Target: RHS repeat domain-containing protein, from Gammaproteobacteria (possibly one domain of it): NSGNTIHYVLDNAGNRLKEDTLDAGGTLRRTLARTFNTLGQLTALKDAGNHATGFAYDANGNPQTVTDALQRVTSQQYDPLNRLTEQRGVQGERSYPYDALRNRTQLNDNPASG

Starting antibody Fv, heavy chain H: and light chain L:, each numbered sequentially: VH: QVQLQESGPGLVAPSQSLSITCTVSGFSLTDYSVNWVRQPPGKGLEWLGMIDHDGGTTYNSALKSRLSISKDNSKSQVFLKMNSLHTDDTARYYCARQTIMIMDYWGQGTTLTVSS VL: DIVLTQSPASLSASVGETVTITCRASGNIAGFLAWYQQKQGKSPQLLVYSASILADGVPSRFSGSGSGTQYSLKINSLQPEDFGSYYCQHLFGTNYTFGGGTKLEIK

Folding the sequences together gives this model.
């Protein structure tokens, strides 16, 4: 885009802490701020007008929660193989069941199939 | 250098309206947000609201029905209006500059006393 | 709205001591937390933003830390000019709530 520029503020690891978009006249058109944890994972994104989103991760690095500016939380749960098993949030719940033997048909020998 | 200065009526009767002006210099209101914060005597800080670089406003939810924030970019002025004053609104009123990350420069504040 | 609970509400300490003030948020504020110092009769002054970044000109004896809902401000080797009130504030969400404050007094 002729005339628009993007300016970054970086931390020592190269993460983009601040991102400003200026038009050809130097007027600020968009501004974003980010936070990162010590593993370099994004923990928050904030735009102008108090629109912040927060992110959290489990010990294996899987996305665990997303929190919006109104404190509405979307959460994800994972099994020991890092497969998504449940997503819960403002749009409702979704579950992603996995059988104990990796397949429902293999669980015909398992009376606890659900 | 960045400066903000609040000016207001000082003393106002209950049920009247407050109008406070924040005059800024050293930066453009088209590049920064300005926040209003108050502090009753001997008490803590209370955020009132803000106006962003595009003119969008956000208010303290408990006070929203009585507050209005506006600005005049060409005059470098931000305005706080509060209706239906009562004695609990007695406080020192500050304006403060904000970038997306920080609220870095504050005015010295102006005192409002609401008393009959 | 997110409520910030500061503790302690008041603290007495001697010059040269190290003190820690805490700020607990009722919801995840994801590191968008600032600390302010306010001396009697003066405007608040920014000390720390984004939980751990010192504002320009703030002495290195101040440090901030924390994430999620738990945050702290640490002042090493207190100096006479450090006595006053301290406030946390979050800049997450739609309401920029302040903590109740901590008054730091000379013992």
């Amino acid at each position: 885009n002729s005339g628009n520029t993007i300016h970054y503020v970086l931390d020592n690891a190269g993460n983009r802490l601040k991102e400003d978009t200026l038009d050809a006249g130097g007027t600020l058109r968009r501004t974003l701020a980010r936070t990162f944890n010590t593993l370099g994972q994004l923990t928050a994104l904030k735009d102008a007008g108090n629109h912040a989103t927060g992110f959290a991760y489990d010990a294996n690095g899987n996305p665990q929660t997303v929190t919006d500016a109104l404190q509405r939380v979307t959460s994800q749960q994972y099994d020991p193989l890092n497969r998504l098993t449940e997503q819960r949030g403002v749009q409702g719940e979704r579950s992603y069941p996995y059988d104990a033997l990796r397949n429902r048909t293999q669980l015909n020998d398992n009376p606890a199939s659900g | 250098q960045v400066q903000l200065q609040e000016s207001g009526p000082g003393l106002v009767a209950p049920s009247q309206s407050l109008s406070i002006t924040c005059t800024v210099s050293g930066f453009s209101l088209t590049d920064y947000s300005v926040n209003w914060v108050r502090q009753p005597p001997g008490k803590g800080l209370e955020w009132l609201g803000m106006i962003d670089h595009d003119g969008g406003t956000t208010y303290n939810s408990a006070l929203k029905s009585r507050l209005s924030i506006s600005k005049d970019n060409s005059k470098s002025q931000v305005f706080l209006k509060m209706n239906s004053l009562h004695t609990d609104d007695t406080a020192r009123y500050y304006c403060a500059r904000q970038t997306i990350m920080i609220m870095d420069y504050w005015g010295q504040g102006t005192t409002l006393t609401v008393s009959s | 709205d997110i409520v910030l609970t500061q503790s302690p509400a008041s603290l007495s300490a001697s010059v040269g001591e190290t003190v820690t003030i805490t700020c607990r948020a009722s919801g995840n504020i994801a590191g968008f937390l600032a600390w302010y110092q306010q001396k009697q009769g003066k405007s608040p002054q920014l000390l720390v933003y984004s939980a751990s970044i010192l504002a320009d000109g703030v002495p290195s004896r101040f440090s901030g830390s924390g994430s999620g809902t738990q945050y702290s401000l640490k002042i090493n080797s207190l100096q006479p000019e450090d006595f006053g009130s301290y406030y946390c504030q979050h800049l997450f969400g739609t309401n920029y709530t302040f903590g109740g404050g901590t008054k730091l007094e000379i013992k």

Every structure described here, and every gain, loss or tie in binding, is a computational estimate, not a measurement.

## Mutant 1: serine in place of H:His53

Note on serine in place of H:His53: predicted binding stays put, and the baseline is kept as it was. H:His53 sits in CDR-H2, where its ring rests against Ala48 of the target. The serine is too short to keep that touch and has no steady target contact in the model. Since losing the contact costs nothing noticeable, the histidine probably contributes little here.

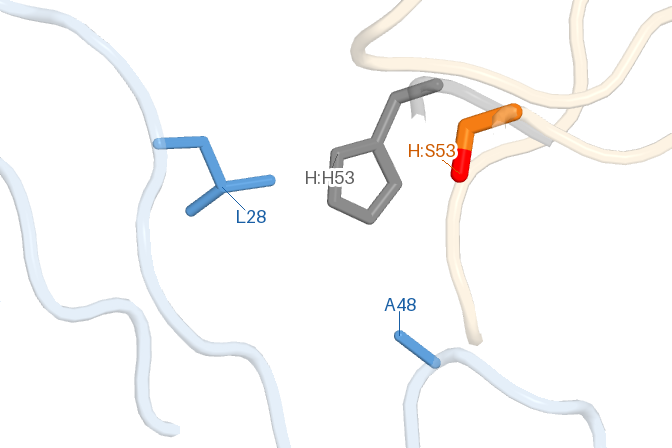
Close-up of serine in place of H:His53, with the old side chain in gray, the new one in orange, and target residues Leu28 and Ala48 in blue. The close-ups each come from a single predicted structure, whose polar contacts are dashed; some don't hold up in repeat predictions, and the text doesn't count them.

## Mutant 2: asparagine in place of L:Phe32

With asparagine in place of L:Phe32, binding to the target is presumably reduced, so the swap is dropped. L:Phe32 belongs to CDR-L1, and its ring covers target residues Ala33, Thr35, Ala44 and Lys46. With asparagine, the model no longer settles on a dependable placement, so no replacement contacts can be read. A likely reason is that a small, polar amide is a poor substitute for a greasy ring over a patch containing two alanines.

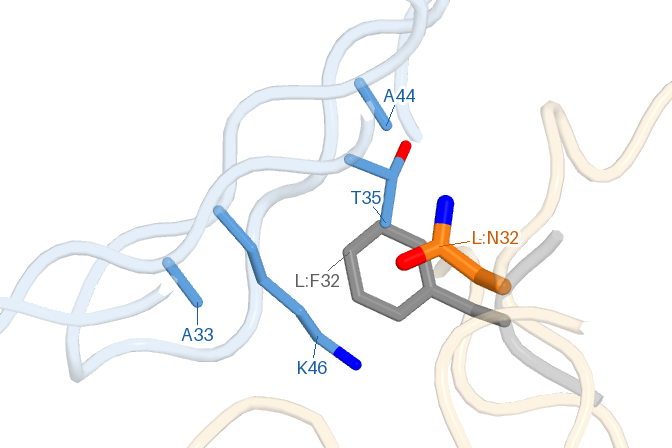
Close-up of asparagine in place of L:Phe32, shown with target residues Ala33, Thr35, Ala44 and Lys46.

## Mutant 3: threonine in place of H:Ile100

Against the target, the mutant with threonine in place of H:Ile100 is predicted to perform worse than the baseline, which stands. H:Ile100, in CDR-H3, lies against target residues Thr31, Leu32, Ala33, Lys46 and Asp47, and its backbone hydrogen-bonds to Lys46. The threonine mutant yields no reliable pose, so the fate of each contact is unknown. Threonine is smaller than isoleucine and carries a hydroxyl, which probably suits this largely hydrophobic contact less well.

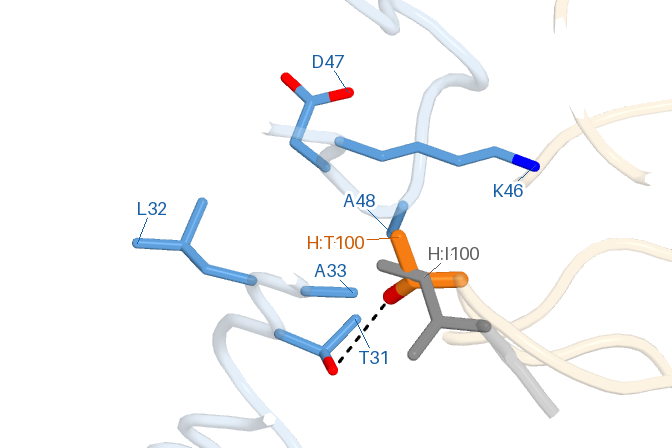
Close-up of threonine in place of H:Ile100, shown with target residues Thr31, Leu32, Ala33, Lys46, Asp47 and Ala48.

## Mutant 4: leucine in place of L:Ala30

For the mutant with leucine in place of L:Ala30, binding to the target probably deteriorates, and alanine stays in the baseline. This CDR-L1 residue meets the target through its backbone, which hydrogen-bonds to Thr35; its small methyl side chain makes no listed contact. Leucine adds hydrophobic bulk, but the model finds no trustworthy position for the mutant. The contacts therefore don't show whether the hydrogen bond is lost, or why this side chain fares poorly.

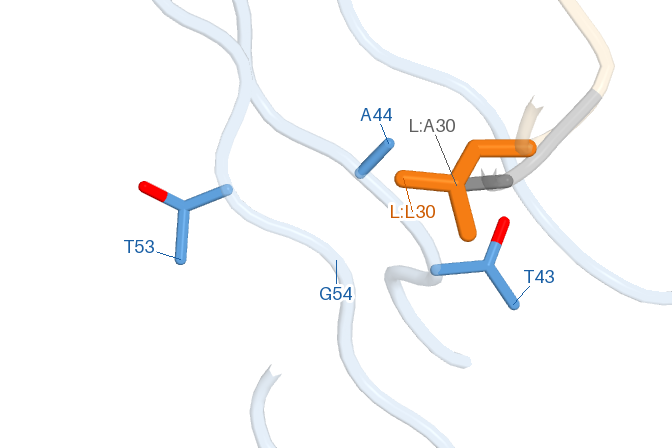
Close-up of leucine in place of L:Ala30, shown with target residues Thr43, Ala44, Thr53 and Gly54.

## Mutant 5: histidine in place of L:Phe32

Note on histidine in place of L:Phe32: predicted binding goes down, and the baseline keeps its phenylalanine. The site is the one tried with asparagine, where the phenylalanine ring covers target residues Ala33, Thr35, Ala44 and Lys46. Histidine retains an aromatic ring but makes it smaller and more polar, and again the modelled complex has no well-defined arrangement. Taken with the asparagine mutant, this suggests that the position needs a greasy surface, and that a ring alone is not enough.

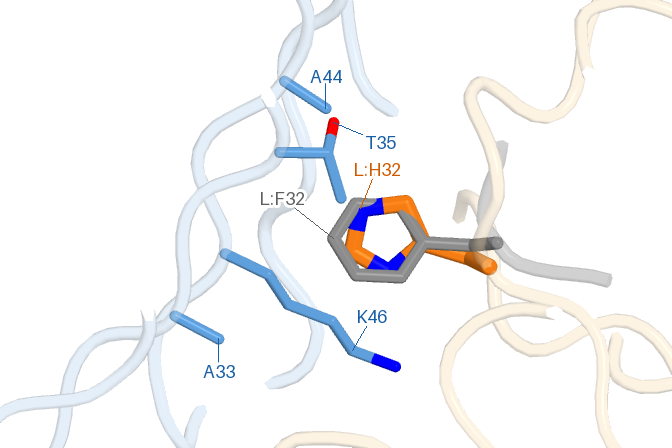
Close-up of histidine in place of L:Phe32, shown with target residues Ala33, Thr35, Ala44 and Lys46.

## Mutant 6: alanine in place of L:Leu91

With alanine in place of L:Leu91, binding to the target is presumably reduced, so leucine remains. L:Leu91 lies in CDR-L3 and reaches the target through a backbone hydrogen bond to Lys46. Alanine has a backbone that could in principle do the same, yet the mutant gives no firm pose. The swap removes most of the side chain, so leucine's bulk may help hold the loop in place, though the contacts can't confirm it.

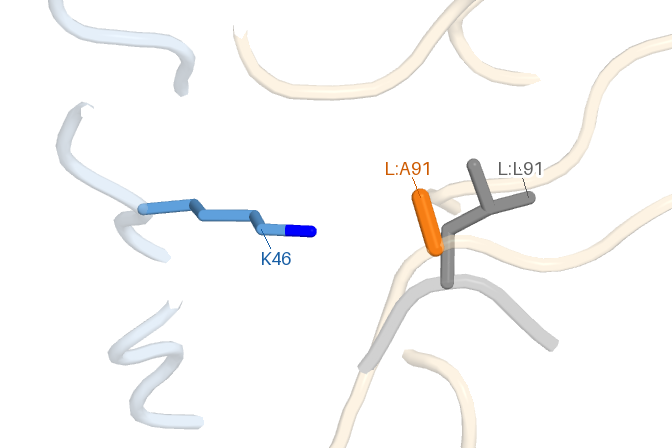
Close-up of alanine in place of L:Leu91, shown with target residue Lys46.

## Mutant 7: leucine in place of L:Phe92

Against the target, the mutant with leucine in place of L:Phe92 is predicted to perform worse than the baseline, which is unchanged. Next door to L:Leu91 in CDR-L3, L:Phe92 spreads its ring over target residues Ala52, Thr53, Gly54, Thr67 and Asp68. Leucine is also hydrophobic, but it lacks the broad, flat ring, and its mutant has no confidently modelled interface. The likeliest reading is that hydrophobic character alone does not replace the aromatic surface here.

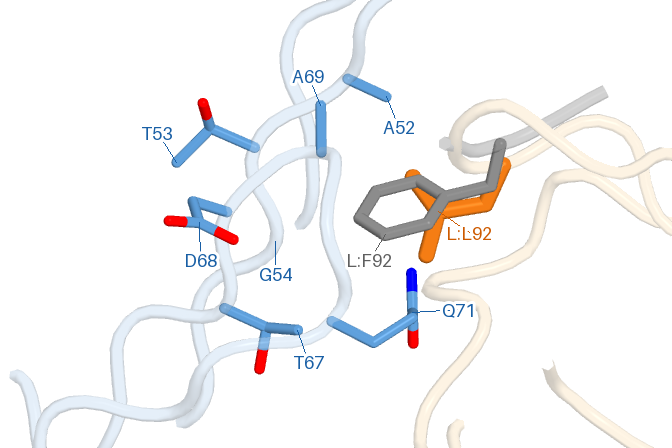
Close-up of leucine in place of L:Phe92, shown with target residues Ala52, Thr53, Gly54, Thr67, Asp68, Ala69 and Gln71.

## Mutant 8: histidine in place of H:Asp52

For the mutant with histidine in place of H:Asp52, binding to the target probably deteriorates, and the aspartate is retained. H:Asp52 is in CDR-H2, at the edge of the interface, where it only grazes target Gly49. The swap exchanges a negatively charged side chain for a bulkier ring, and the model can't place the result with confidence. So slight a starting contact does not account for the loss, and the cause stays open.

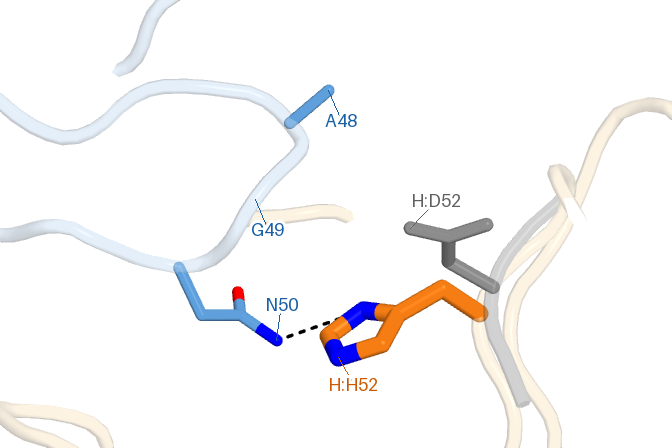
Close-up of histidine in place of H:Asp52, shown with target residues Ala48, Gly49 and Asn50.

## Mutant 9: serine in place of L:Gly27

Note on serine in place of L:Gly27: predicted binding goes down, and glycine stays. L:Gly27 sits in CDR-L1 beside target Gln71, with only a marginal contact. Serine is a small addition, yet the mutant's pose is not dependable. Glycine can adopt backbone shapes that other residues find difficult, which may matter in this loop, but the contacts don't demonstrate it.

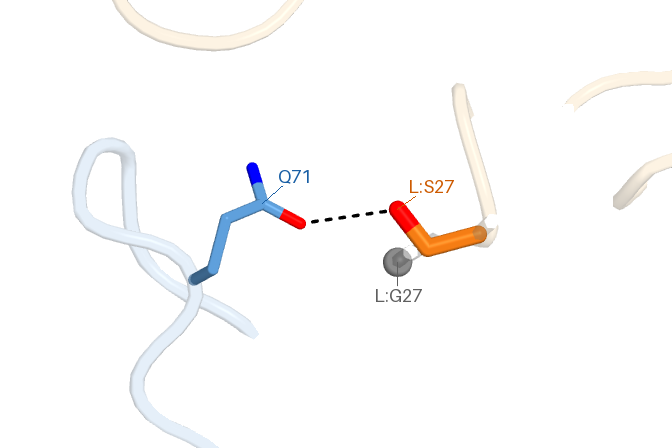
Close-up of serine in place of L:Gly27, shown with target residue Gln71.

## Mutant 10: serine in place of H:Met50

With serine in place of H:Met50, binding to the target is presumably maintained, and the baseline carries on unaltered. H:Met50 is at the start of CDR-H2 and makes only a fleeting contact with target Asn50. The shorter serine has no lasting contact with the target. As so little was there to lose, the tie is unsurprising: methionine's length appears to add little at this spot.

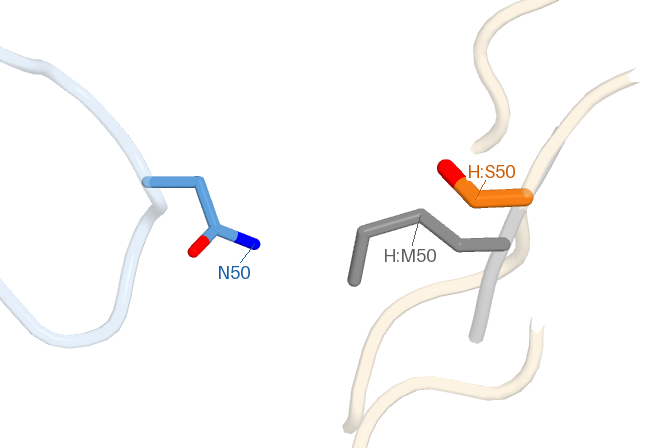
Close-up of serine in place of H:Met50, shown with target residue Asn50.

## Mutant 11: arginine in place of H:Asp31

Against the target, the mutant with arginine in place of H:Asp31 is predicted to perform better than the baseline, and it becomes the new baseline. H:Asp31, in CDR-H1, has only a weak contact with target Leu28. Arginine lies against target Gly26 instead. Nearby, the backbone of H:Thr30 gains a hydrogen bond with the backbone of Leu28, and H:His53 now packs against Leu28 too. The longer side chain probably helps by reaching more of this loop, though its reversed charge could also play a part.

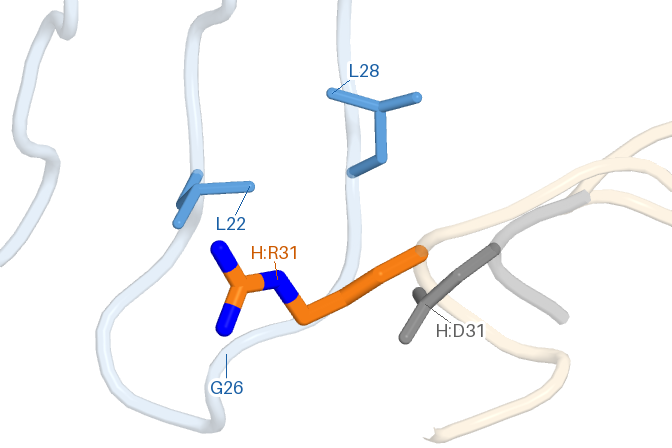
Close-up of arginine in place of H:Asp31, shown with target residues Leu22, Gly26 and Leu28.

## Mutant 12: valine in place of H:Ile100

For the mutant with valine in place of H:Ile100, binding to the target probably deteriorates, so the baseline keeps isoleucine alongside H:Arg31. In this baseline, H:Ile100 packs against target residues Lys18, Thr31, Leu32, Ala33, Lys46 and Asp47, with its backbone hydrogen-bonded to Lys46. Valine holds on to Thr31, Ala33, Lys46 and Asp47 but loses Lys18, Leu32 and the hydrogen bond. Valine is just as greasy but slightly smaller, so the shortfall in size is the probable reason.

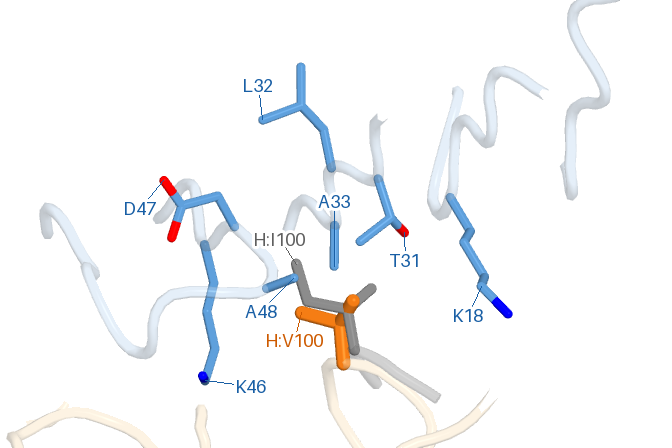
Close-up of valine in place of H:Ile100, shown with target residues Lys18, Thr31, Leu32, Ala33, Lys46, Asp47 and Ala48.

## Mutant 13: isoleucine in place of L:Leu91

Note on isoleucine in place of L:Leu91: predicted binding stays put, and leucine remains in the baseline. The backbone hydrogen bond from this CDR-L3 position to target Lys46 survives the swap, although the one from the backbone of H:Ile100 to the same lysine disappears. Isoleucine matches leucine in size and greasiness, whereas alanine, which fared worse here, is much smaller. That fits a position that needs hydrophobic bulk but tolerates a change in its shape.

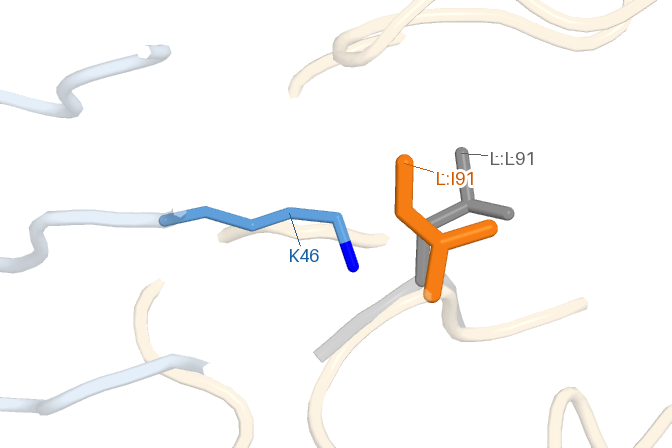
Close-up of isoleucine in place of L:Leu91, shown with target residue Lys46.

## Mutant 14: glutamine in place of H:Asp52

With glutamine in place of H:Asp52, binding to the target is presumably maintained, and the baseline does not change. The aspartate has a faint contact with target Ala48. Glutamine, longer and uncharged, forms a side-chain hydrogen bond to the backbone of Ala48. That extra bond brings no predicted advantage, perhaps because it lies at the rim, where its benefit can be offset by the cost of pulling a polar side chain out of water.

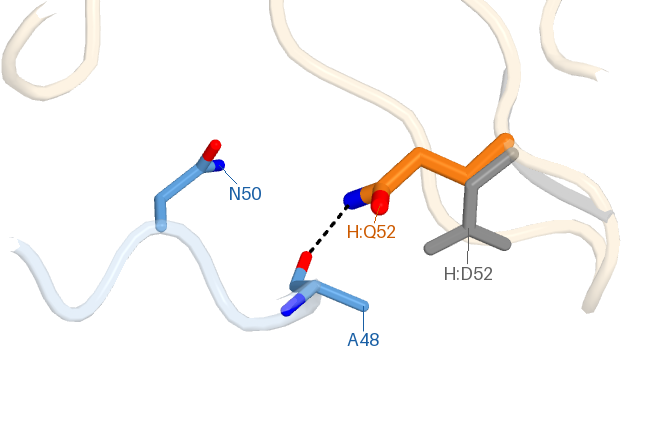
Close-up of glutamine in place of H:Asp52, shown with target residues Ala48 and Asn50.

## Mutant 15: leucine in place of H:Asp52

Against the target, the mutant with leucine in place of H:Asp52 is predicted to perform on par with the baseline, which stays as it is. Leucine swaps charge for grease, but it only brushes target residues Ala48, Gly49 and Asn50. Such light contact probably explains why nothing is gained. With glutamine and leucine both level, the aspartate's charge does not look essential, so its loss alone is unlikely to explain the poorer histidine mutant.

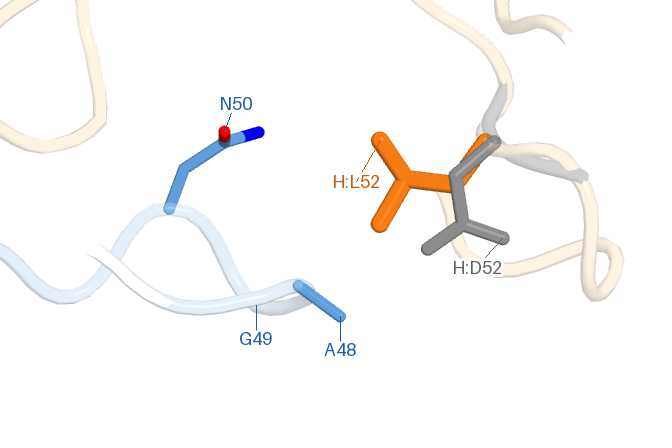
Close-up of leucine in place of H:Asp52, shown with target residues Ala48, Gly49 and Asn50.

## Mutant 16: asparagine in place of L:Gly27

For the mutant with asparagine in place of L:Gly27, binding to the target probably deteriorates, and glycine is kept again. On paper the interface looks richer: where glycine barely meets target Gln71, asparagine both packs against it and hydrogen-bonds to it. The contacts therefore don't explain the result. Serine also fared worse here, so a cost within the loop itself is possible, but it isn't visible in the model.

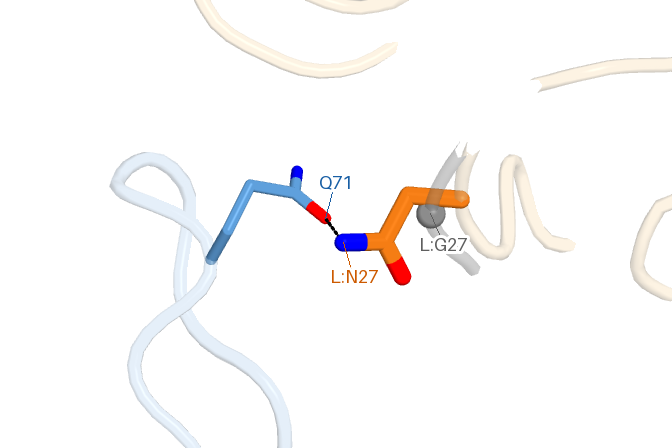
Close-up of asparagine in place of L:Gly27, shown with target residue Gln71.

## Mutant 17: phenylalanine in place of L:Ala30

Note on phenylalanine in place of L:Ala30: predicted binding goes up, and the swap joins H:Arg31 in the new baseline. The backbone hydrogen bond to target Thr35 is kept, while the new ring packs against target residues Ala44, Gly54, Phe55 and Thr67. Elsewhere, H:Thr58 gains a contact with Asn50. Leucine fared worse at this position, in the earlier baseline, so bulk alone is not a safe explanation; the flat aromatic surface is the more likely benefit.

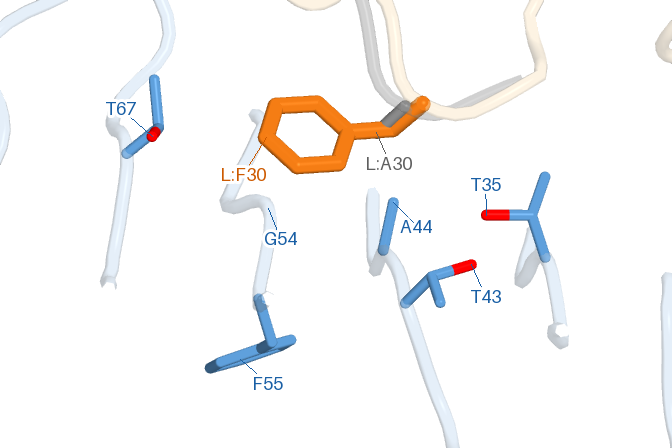
Close-up of phenylalanine in place of L:Ala30, shown with target residues Thr35, Thr43, Ala44, Gly54, Phe55 and Thr67.

## Mutant 18: valine in place of H:Ile100, on the newer baseline

With valine in place of H:Ile100, binding to the target is presumably reduced, and isoleucine stays. This time the backbone hydrogen bond to target Lys46 survives, but the contacts with Lys18 and Leu32 are lost once more. In the light chain, L:Thr94 gains packing on Asn50 while L:Tyr96 loses its hydrogen bond to that residue. Because valine falls short with or without the Lys46 bond, the missing side-chain reach is again the likelier reason.

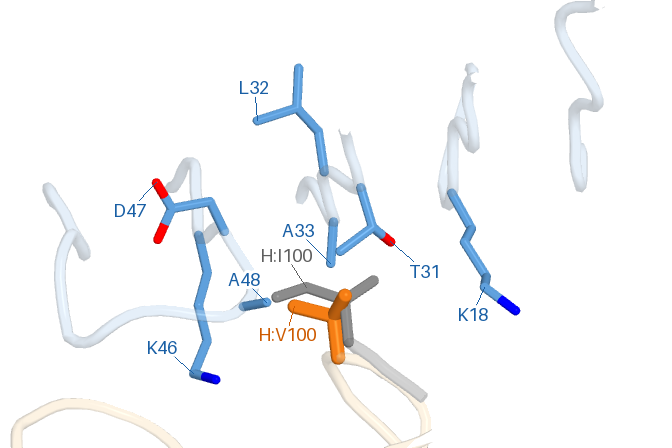
Close-up of valine in place of H:Ile100, shown with target residues Lys18, Thr31, Leu32, Ala33, Lys46, Asp47 and Ala48.

## The final design

The overall best is the starting antibody with two swaps, arginine in place of H:Asp31 and phenylalanine in place of L:Ala30. It is predicted to bind far better than the start, with moderate confidence in the modelled interface.

Final Fv, heavy and light chains: VH: QVQLQESGPGLVAPSQSLSITCTVSGFSLTRYSVNWVRQPPGKGLEWLGMIDHDGGTTYNSALKSRLSISKDNSKSQVFLKMNSLHTDDTARYYCARQTIMIMDYWGQGTTLTVSS VL: DIVLTQSPASLSASVGETVTITCRASGNIFGFLAWYQQKQGKSPQLLVYSASILADGVPSRFSGSGSGTQYSLKINSLQPEDFGSYYCQHLFGTNYTFGGGTKLEIK

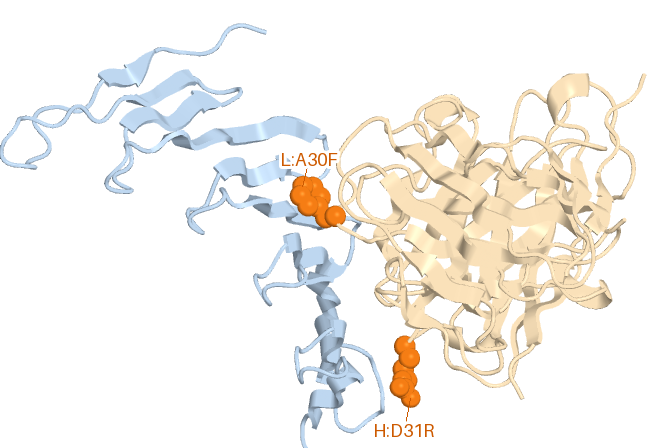
The whole final complex, with the target in pale blue, the binder in pale orange, and the side chains that differ from the start as orange spheres.

## What this target wants from a binder

The predictions favor a greasy, well-filled center. H:Ile100 carries much of it, lying against target residues from Lys18 through Asp47, and it should keep its full size: valine and threonine both fare worse. L:Phe32 needs a hydrophobic ring, since asparagine and histidine both lose out. L:Phe92 also favors an aromatic side chain over leucine, the one alternative tried. L:Leu91 wants hydrophobic bulk; isoleucine serves equally well, but alanine does not.

L:Phe30 extends this surface across Ala44, Gly54, Phe55 and Thr67. An aromatic ring is favored there and leucine is not, with the caution that the two were tried in different baselines. At the heavy-chain edge, a long, positively charged side chain at H:31 is favored over aspartate. Its exact contact is less settled, shifting from Gly26 when first introduced to Leu22 in the final model, and length and charge have not been separated.

Some positions offer little leverage. H:Met50 and H:His53 each tolerate serine, though H:His53 was tested before H:Arg31 brought it against Leu28. H:Asp52 accepts glutamine or leucine without gain, while histidine is best avoided. L:Gly27 is best left as glycine, even where a larger residue appears to add contacts. That is the broader caution: an extra hydrogen bond at the rim, as at H:52 or L:27, does not by itself predict better binding, whereas well-matched hydrophobic and aromatic surface near the center is worth protecting.